# Reading a nanobody interface with a CENP-V/GFA domain protein

The target, a CENP-V/GFA domain-containing protein from Pleosporales: MATEGKGNCNCGSITVMLPTMPSQSLLCHCSNCRRAGSAPFTVNYYLELSSIQIQDSKGSLKTYVDSNTRSGNTIYRKFCGDCGSPVMTLNSPNAEKVILKGGLFDHMPEPGLEFHEGDKMPWMKVVKAGGEEKAKV

The starting nanobody: QVQLQESGGGLVQPGGSLRLSCAASGSISSLNFLGWYRQPPGKQREWVATIFFDDEKYYADSVKGRFAISRDNAKNTVYLQMNDLKPEDTAVYYCNAWKETRNSWGQGTQVTVSS

Here is the predicted structure of the unmutated complex.
């Protein structure tokens, strides 16, 4: 049976529902992600926007258009304006796919990929319960 | 799952260029994104570049401006053009592909930058 996902921002004004929780997450260690999430990395899901049900009856969802990124690409960062929780990012105003922020959910699957590992804090290690999937030598 | 095979590695002098290829066993046009990672001698694997289904491209700072990722959907192949190579670019290079909840890895190709 598919496992539904339910997430919310810290104040609860924005809720997000997924029909099926992703089986793997994506980690990003870049400085933009660290600043946006106030953590040594962000946990992300790359999903179809149409598959995400967002409830925002109070109109709390805000957008910051971020043109000062490490990639040089413009990123549309959506967050709760009431509590500051990051919600999702888009790479264009009409994006069909989004990067949903995993911190909205109580359950987060293990990462399948990491980005910007060269920016990872030296005191941090990612350890998977069943062993890491990594390239063979 | 798609099978991936890298090629184009080799020995090159500093300042030289190489082009890596990653051939896929199936269509790459339906994949969410593909990318290149590398594992330098005695170090952990690190991200190099990613290309998304809509041709958005992202690069590690250490290679930005020197490396270019591209793809040819008709040939089901992803490329990494590496220019101005430096000794620190020495590594085994792996390509990967992501579809929905799964990633796939190639076997790797050795790149050695040495005089």
């Amino acid at each position: 049976m598919a496992t539904e996902g339910k997430g919310n921002c810290n104040c609860g004004s924005i809720t997000v529902m997924l029909p099926t929780m992703p089986s793997q997450s994506l980690l990003c260690h870049c400085s933009n992600c660290r600043r946006a999430g106030s953590a040594p990395f962000t946990v992300n899901y790359y999903l179809e926007l149409s598959s995400i049900q967002i409830q925002d009856s109070k109109g709390s969802l805000k957008t910051y258009v971020d043109s000062n990124t490490r990639s040089g690409n413009t990123i549309y960062r959506k967050f709760c304006g009431d509590c500051g929780s990051p919600v999702m990012t888009l790479n264009s105003p009409n994006a069909e796919k989004v990067i949903l922020k995993g911190g909205l959910f109580d359950h987060m699957p293990e990462p399948g990929l990491e980005f910007h590992e060269g920016d990872k804090m030296p005191w941090m290690k990612v350890v998977k319960a069943g062993g890491e999937e990594k390239a063979k030598v | 799952q798609v099978q991936l095979q890298e090629s184009g590695g080799g020995l090159v002098q500093p300042g030289g260029s190489l082009r890596l290829s990653c051939a896929a066993s199936g269509s790459i046009s339906s994949l969410n994104f593909l990318g290149w990672y590398r594992q330098p001698p005695g170090k952990q694997r690190e991200w190099v570049a990613t290309i998304f289904f809509d041709d958005e491209k992202y690069y590690a700072d250490s290679v930005k401006g020197r490396f270019a990722i591209s793809r040819d959907n008709a040939k089901n192949t992803v490329y990494l053009q590496m220019n101005d190579l430096k000794p620190e670019d020495t590594a085994v290079y792996y390509c990967n592909a992501w579809k929905e909840t799964r990633n796939s890895w190639g076997q790797g190709t050795q790149v050695t930058v040495s005089s």

At the site, target strands present a hydrophobic patch of Leu26, Tyr46, Leu113 and Phe115, with Lys97 nearby. Flanking loops carry Pro22 to Gln24, Arg70 to Asn73, and Asn91. The nanobody meets this surface with its framework and all three CDR loops.

Residues are numbered sequentially, without an antibody scheme. All structures and binding effects are computed, not measured, and may be mistaken. Each mutant is compared with the working design, the best so far.

## 1. F33Y+T50A+F53I+N103H

Binder Phe33 rests on the hydrophobic patch and Thr50 grazes its Phe115. Binder Phe53 leans on target Lys97, while Asn103 touches target Leu113 and hydrogen-bonds to the Gly112 backbone.

Predicted binding seems far weaker than for the starting design. No reliable pose emerges, so no single swap can be blamed.

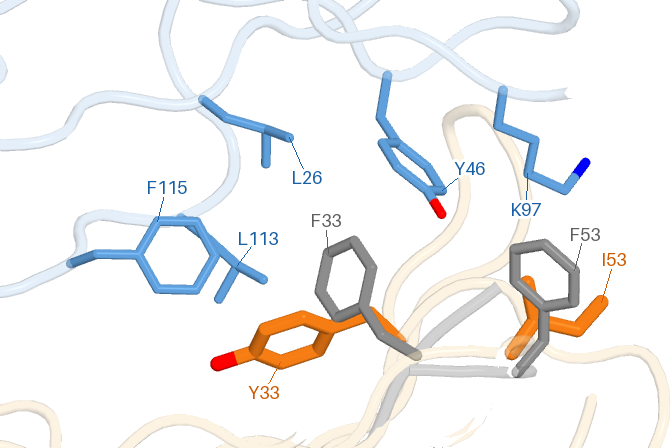
F33Y and F53I overlaid on the earlier pose near target Leu26, Tyr46, Lys97, Leu113 and Phe115, with old side chains gray, new ones orange and target residues blue. These views use one predicted model apiece and draw its polar contacts as dashes; only those that persist from model to model count as bonds in the text.

## 2. F33I

This mutant changes only binder Phe33, the ring lying against the patch.

The complex is predicted to form less readily, and its pose is uncertain. Isoleucine is also hydrophobic, so the patch probably needs the ring's breadth and shape too.

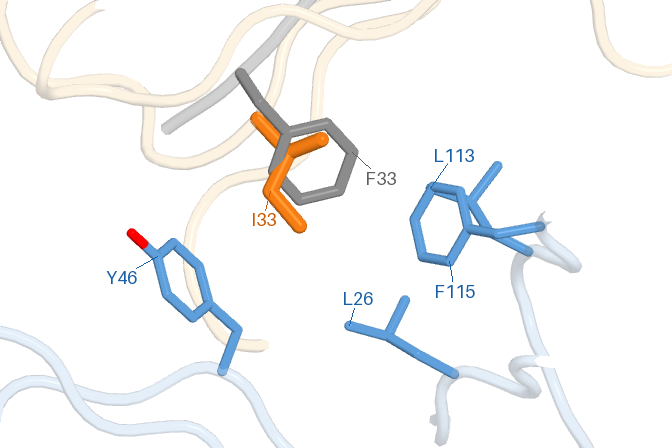
F33I beside target Leu26, Tyr46, Leu113 and Phe115.

## 3. T101S

In CDR3, binder Thr101 touches target Pro22 and hydrogen-bonds to Ser23.

Modelled binding improves, and T101S enters the working design. Serine only brushes target Pro22 to Gln24, and binder Glu56 loses its hydrogen bond to target Asn73. These contacts do not explain the gain.

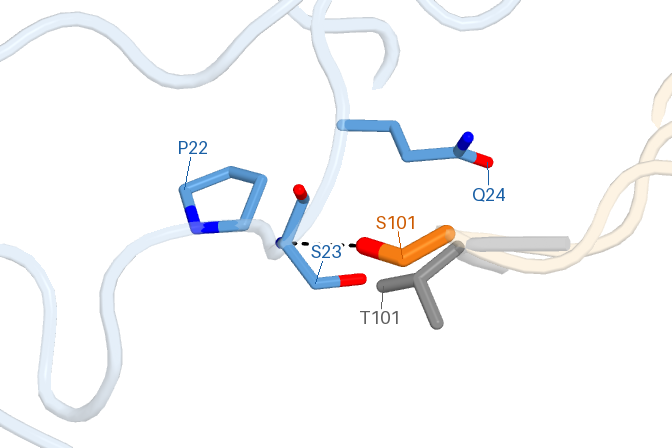
T101S beside target Pro22, Ser23 and Gln24.

## 4. T50M

Binder Thr50, in CDR2, just reaches target Phe115.

The mutant is expected to bind about as well as the working design and is not kept. Methionine settles against Phe115 and the Glu56 bond returns, but added contact evidently need not bring a gain.

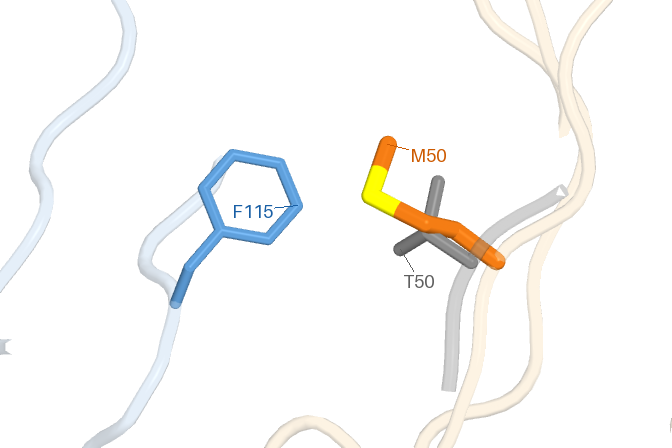
T50M beside target Phe115.

## 5. F33N+F53M+S101N+N103K

Binder Phe33 covers the patch, Phe53 meets target Lys97, Ser101 skims target Pro22 to Gln24, and Asn103 contacts target Gly112 and Leu113.

The model has this mutant associating far less readily, with no dependable pose. A small polar residue at 33 is a plausible cause, though the other swaps may contribute.

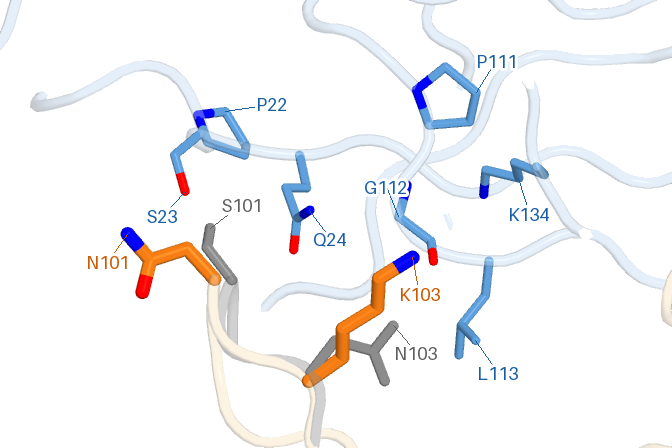
S101N and N103K overlaid on the earlier pose near target Pro22 to Gln24, Gly112 and Leu113.

## 6. N32D

In CDR1, binder Asn32 lies against target Tyr46.

Predicted affinity rises, and N32D is carried forward. Aspartate keeps the Tyr46 contact and adds a salt bridge to target Lys97, while binder Ser101 gains a hydrogen bond to the target's Gln24 backbone. The side chain hardly changes size, so charge is the likely benefit.

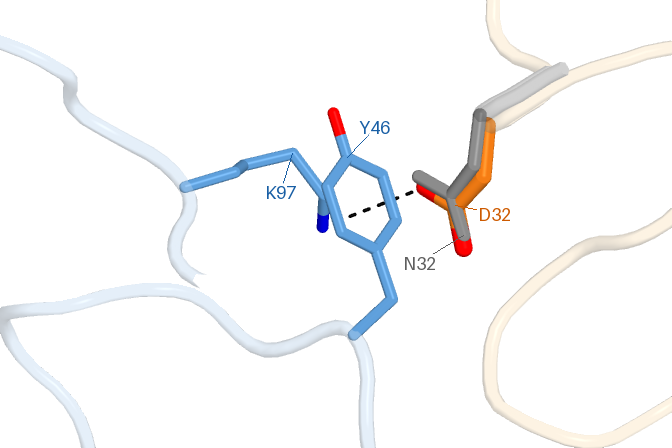
N32D beside target Tyr46 and Lys97.

## 7. F33E+E56T

Binder Phe33 sits on the patch, and Glu56 lightly touches target Asn73 and Asn91.

The complex is predicted to form much less readily, and the nanobody cannot be placed with confidence. Burying a carboxylate against hydrophobic residues is probably costly, although F33E is not tested alone.

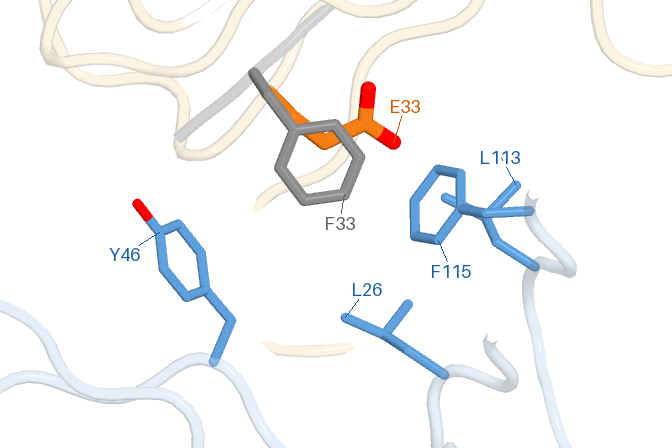
F33E beside target Leu26, Tyr46, Leu113 and Phe115.

## 8. D54Y+Y59S

Binder Asp54 hydrogen-bonds to target Asn91, and Tyr59 grazes target His116.

Computed binding holds, so neither swap is kept. Tyr54 preserves the bond and leans on Asn91, Ser59 stays marginal, and binder Phe53 gains contact with target Tyr46. Both positions appear tolerant, unless their effects cancel.

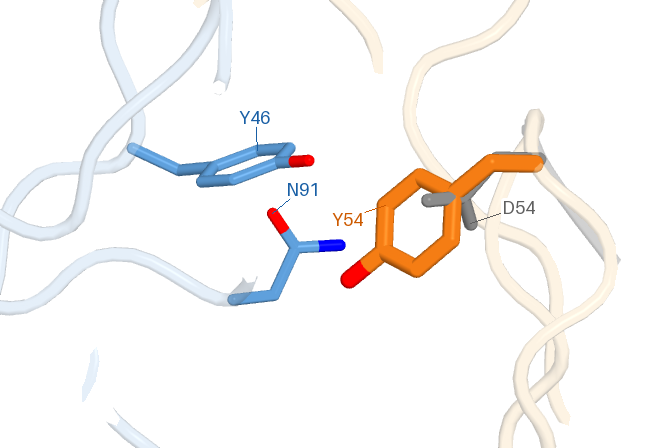
D54Y beside target Tyr46 and Asn91.

## 9. E56N

Binder Glu56 has only glancing contact with target Asn73 and Asn91.

The mutant is expected to match the working design, which stays unchanged. Asn56 brushes only Asn91, and binder Phe53 again reaches target Tyr46. The charge at 56 seems dispensable.

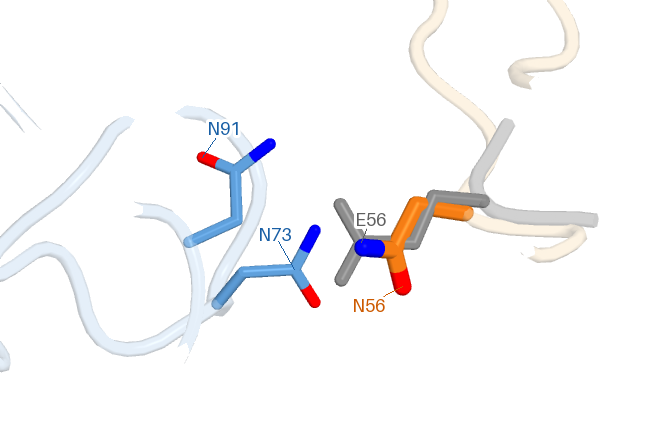
E56N beside target Asn73 and Asn91.

## 10. F53D+E56N

Binder Phe53 rests against target Lys97, while Glu56 skims target Asn73 and Asn91.

The modelled partners associate more readily, and both swaps are kept. Asp53 forms a salt bridge with Lys97 and nestles against target Tyr46, hydrogen-bonding to it. Asn56 remains peripheral. Binder Phe33 loses contact with Tyr46, and Ser101 gains a bond to the target's Ser23 backbone.

Since E56N alone made little difference, F53D probably supplies the gain: an acid can pair with a charge that a ring merely lies beside.

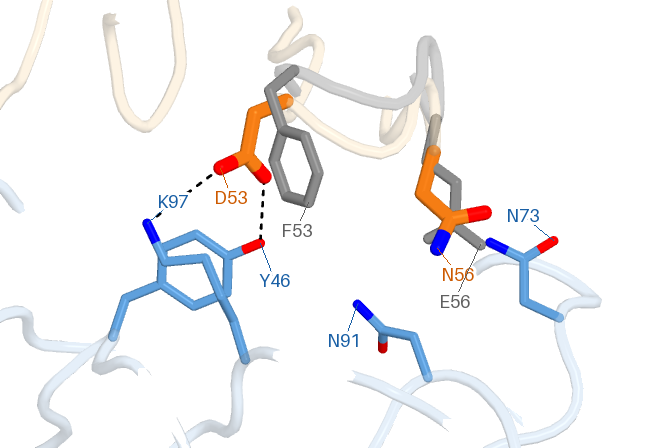
F53D and E56N among target Tyr46, Asn73, Asn91 and Lys97.

## 11. D32K+F33G+Y58N+Y59F

Binder Asp32 touches target Tyr46 and pairs with Lys97, while Phe33 covers target Leu26, Leu113 and Phe115. Binder Tyr58 contacts target Ser71 and hydrogen-bonds to Asn91, and Tyr59 grazes target His116.

Predicted binding looks weaker. Lys32 finds a salt bridge with target Glu48 but sits near the like-charged Lys97, and binder Asp53 now lies near Glu48. Gly33 and Asn58 make no lasting contact, and Phe59 stays marginal. Repulsion and lost aromatic surface could both contribute.

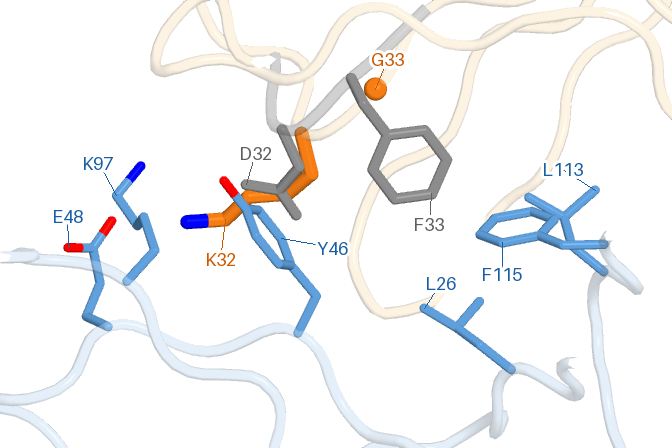
D32K and F33G among target Leu26, Tyr46, Glu48, Lys97, Leu113 and Phe115.

## 12. W98M

In CDR3, binder Trp98 spans target Gln24, Leu26, Gly112 and Leu113.

The complex is predicted to form less readily. Methionine retains only Leu113, and binder Ser101 loses its bonds to target Ser23 and Gln24, despite some new contacts elsewhere. The broad indole probably both covers the patch and positions CDR3.

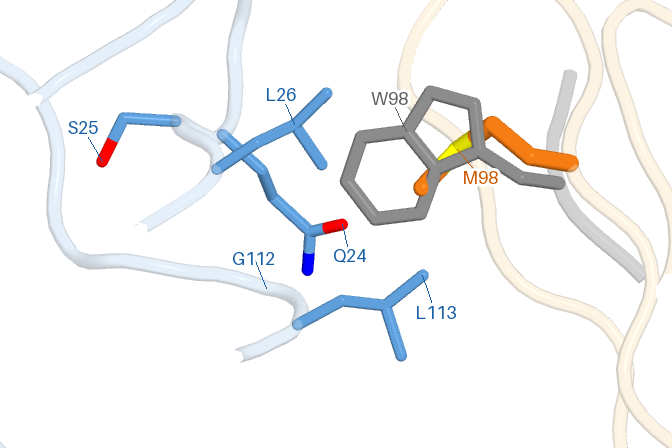
W98M beside target Gln24, Ser25, Leu26, Gly112 and Leu113.

## 13. S101V

Binder Ser101 fits against target Ser23 and Gln24, hydrogen-bonding to their backbone.

Modelled binding worsens. Valine touches Ser23 but makes neither bond. It lacks a hydroxyl and, like the original threonine, branches near the backbone, so this spot seems to suit something small, polar and unbranched.

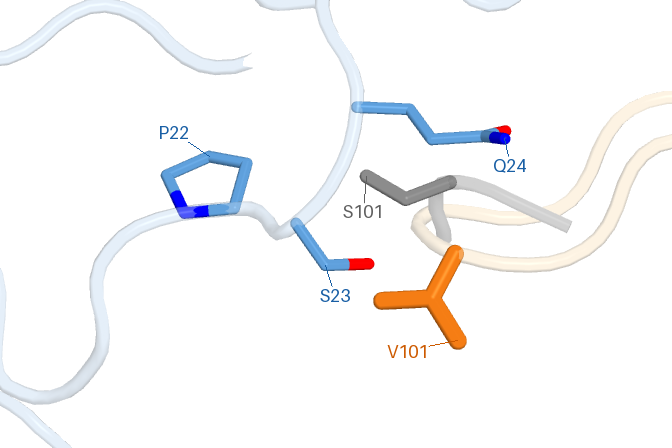
S101V beside target Pro22, Ser23 and Gln24.

## 14. K57L+N96L+E100D+N103E

Binder Lys57 brushes target Asn73, Asn96 lies against target Leu113, Glu100 has no stable partner, and Asn103 hydrogen-bonds to the target's Gly112 backbone.

The mutant is expected to surpass the working design, and all four swaps are kept. Leu96 gives Leu113 a hydrophobic neighbor, and Glu103 hydrogen-bonds to target Gln24. Leu57 and Asp100 only graze target Asn73 and Ser23, respectively. Binder Trp98 loses contact with Gln24, and Ser101 now bonds through its own backbone.

The changes at 96 and 103 look the likeliest contributors, but neither is isolated.

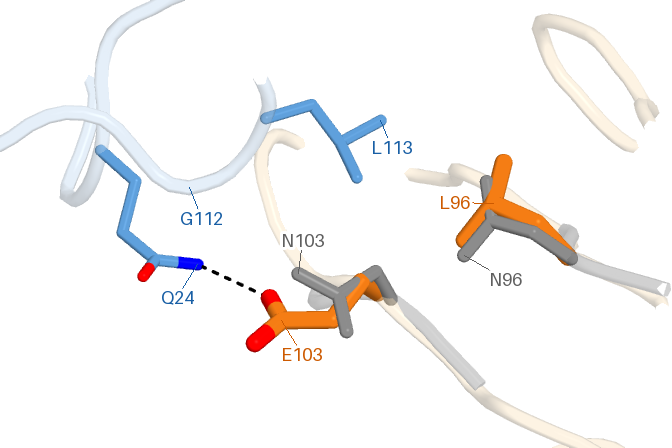
N103E and N96L beside target Gln24, Gly112 and Leu113.

## 15. W98L

Binder Trp98 now covers target Leu26, Gly112 and Leu113.

The model shows the partners associating less readily. Leucine scarcely reaches Leu113, binder Ser101 and Glu103 lose their bonds to target Gln24, and binder Lys99 comes near the like-charged target Lys97. As with methionine, a smaller hydrophobic side chain seems unable to support the loop.

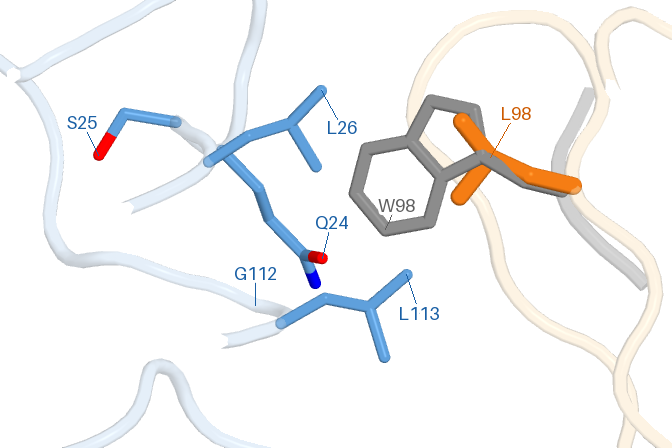
W98L beside target Gln24, Ser25, Leu26, Gly112 and Leu113.

## 16. N56E+E103G

Binder Asn56 skims target Asn73 and Asn91, while Glu103 hydrogen-bonds to target Gln24.

Predicted affinity falls. Glu56 bonds to Asn73, but Gly103 loses the Gln24 bond, as does binder Ser101. Glutamate and asparagine at 56 were about equivalent earlier, which points to E103G as the probable cost.

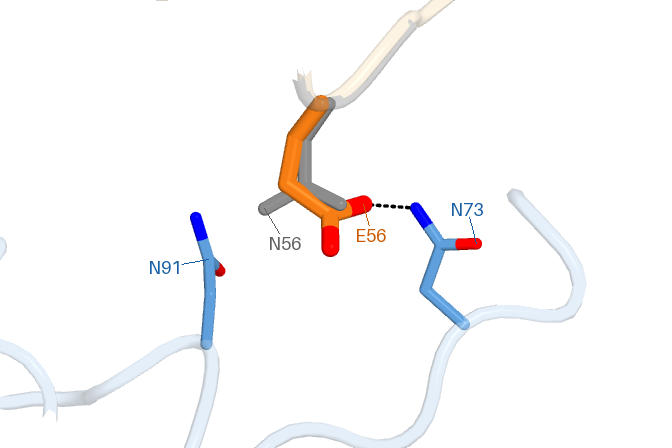
N56E beside target Asn73 and Asn91.

## 17. S101R

Binder Ser101 uses its backbone to hydrogen-bond to target Ser23 and Gln24.

The complex is predicted to form far less readily. Arginine lies against target Pro22, both bonds disappear, and binder Glu103 lets go of Gln24. Its bulk probably keeps CDR3 from fitting closely against the target loop.

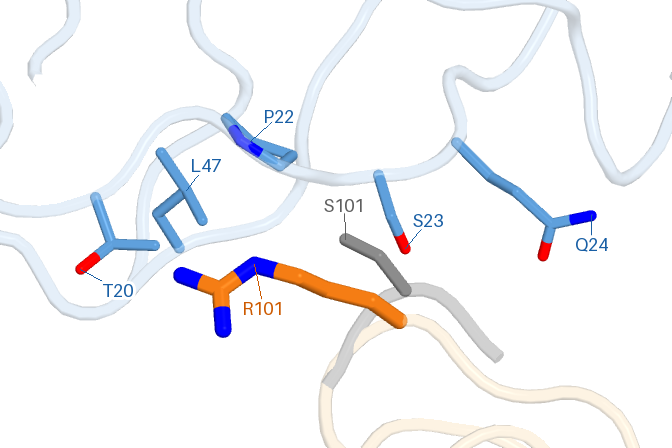
S101R beside target Pro22, Ser23 and Gln24.

## What this target wants from a binder

The best design overall is mutant 14, carrying N32D+F53D+E56N+K57L+N96L+E100D+T101S+N103E. It is predicted to bind far better than the starting nanobody, with a confidently modelled interface.

Its sequence: QVQLQESGGGLVQPGGSLRLSCAASGSISSLDFLGWYRQPPGKQREWVATIFDDDNLYYADSVKGRFAISRDNAKNTVYLQMNDLKPEDTAVYYCLAWKDSRESWGQGTQVTVSS

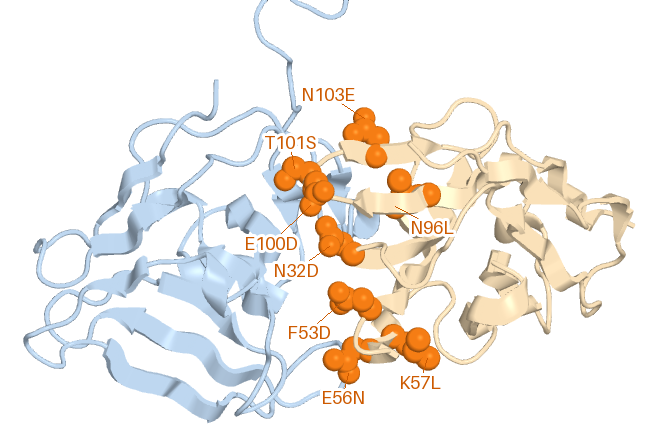
The whole final complex, with the target pale blue, the binder pale orange and side chains that differ from the start as orange spheres.

The predictions favor large aromatics over target Leu26, Leu113 and Phe115, namely binder Phe33 and Trp98. Every mutant altering either fares worse. Binder Leu96 suits the same patch, though its own contribution is uncertain.

Near target Lys97 and Tyr46, they favor short acids, binder Asp32 and Asp53. Against target Ser23 and Gln24, they favor a small serine at binder position 101 and probably a hydrogen-bonding partner such as Glu103. Binder positions 50, 54, 56 and 59 appear more forgiving.

Binder framework residues Tyr37, Trp47 and Trp105 lie along target Leu113 to Glu117, and binder Asp61 pairs with target Arg70. These persist from the start but are never varied.

The predictions argue against shrinking the aromatics at binder positions 33 and 98, placing bulky or branched side chains at 101 and, more tentatively, putting charge on the hydrophobic patch or a positive residue beside target Lys97.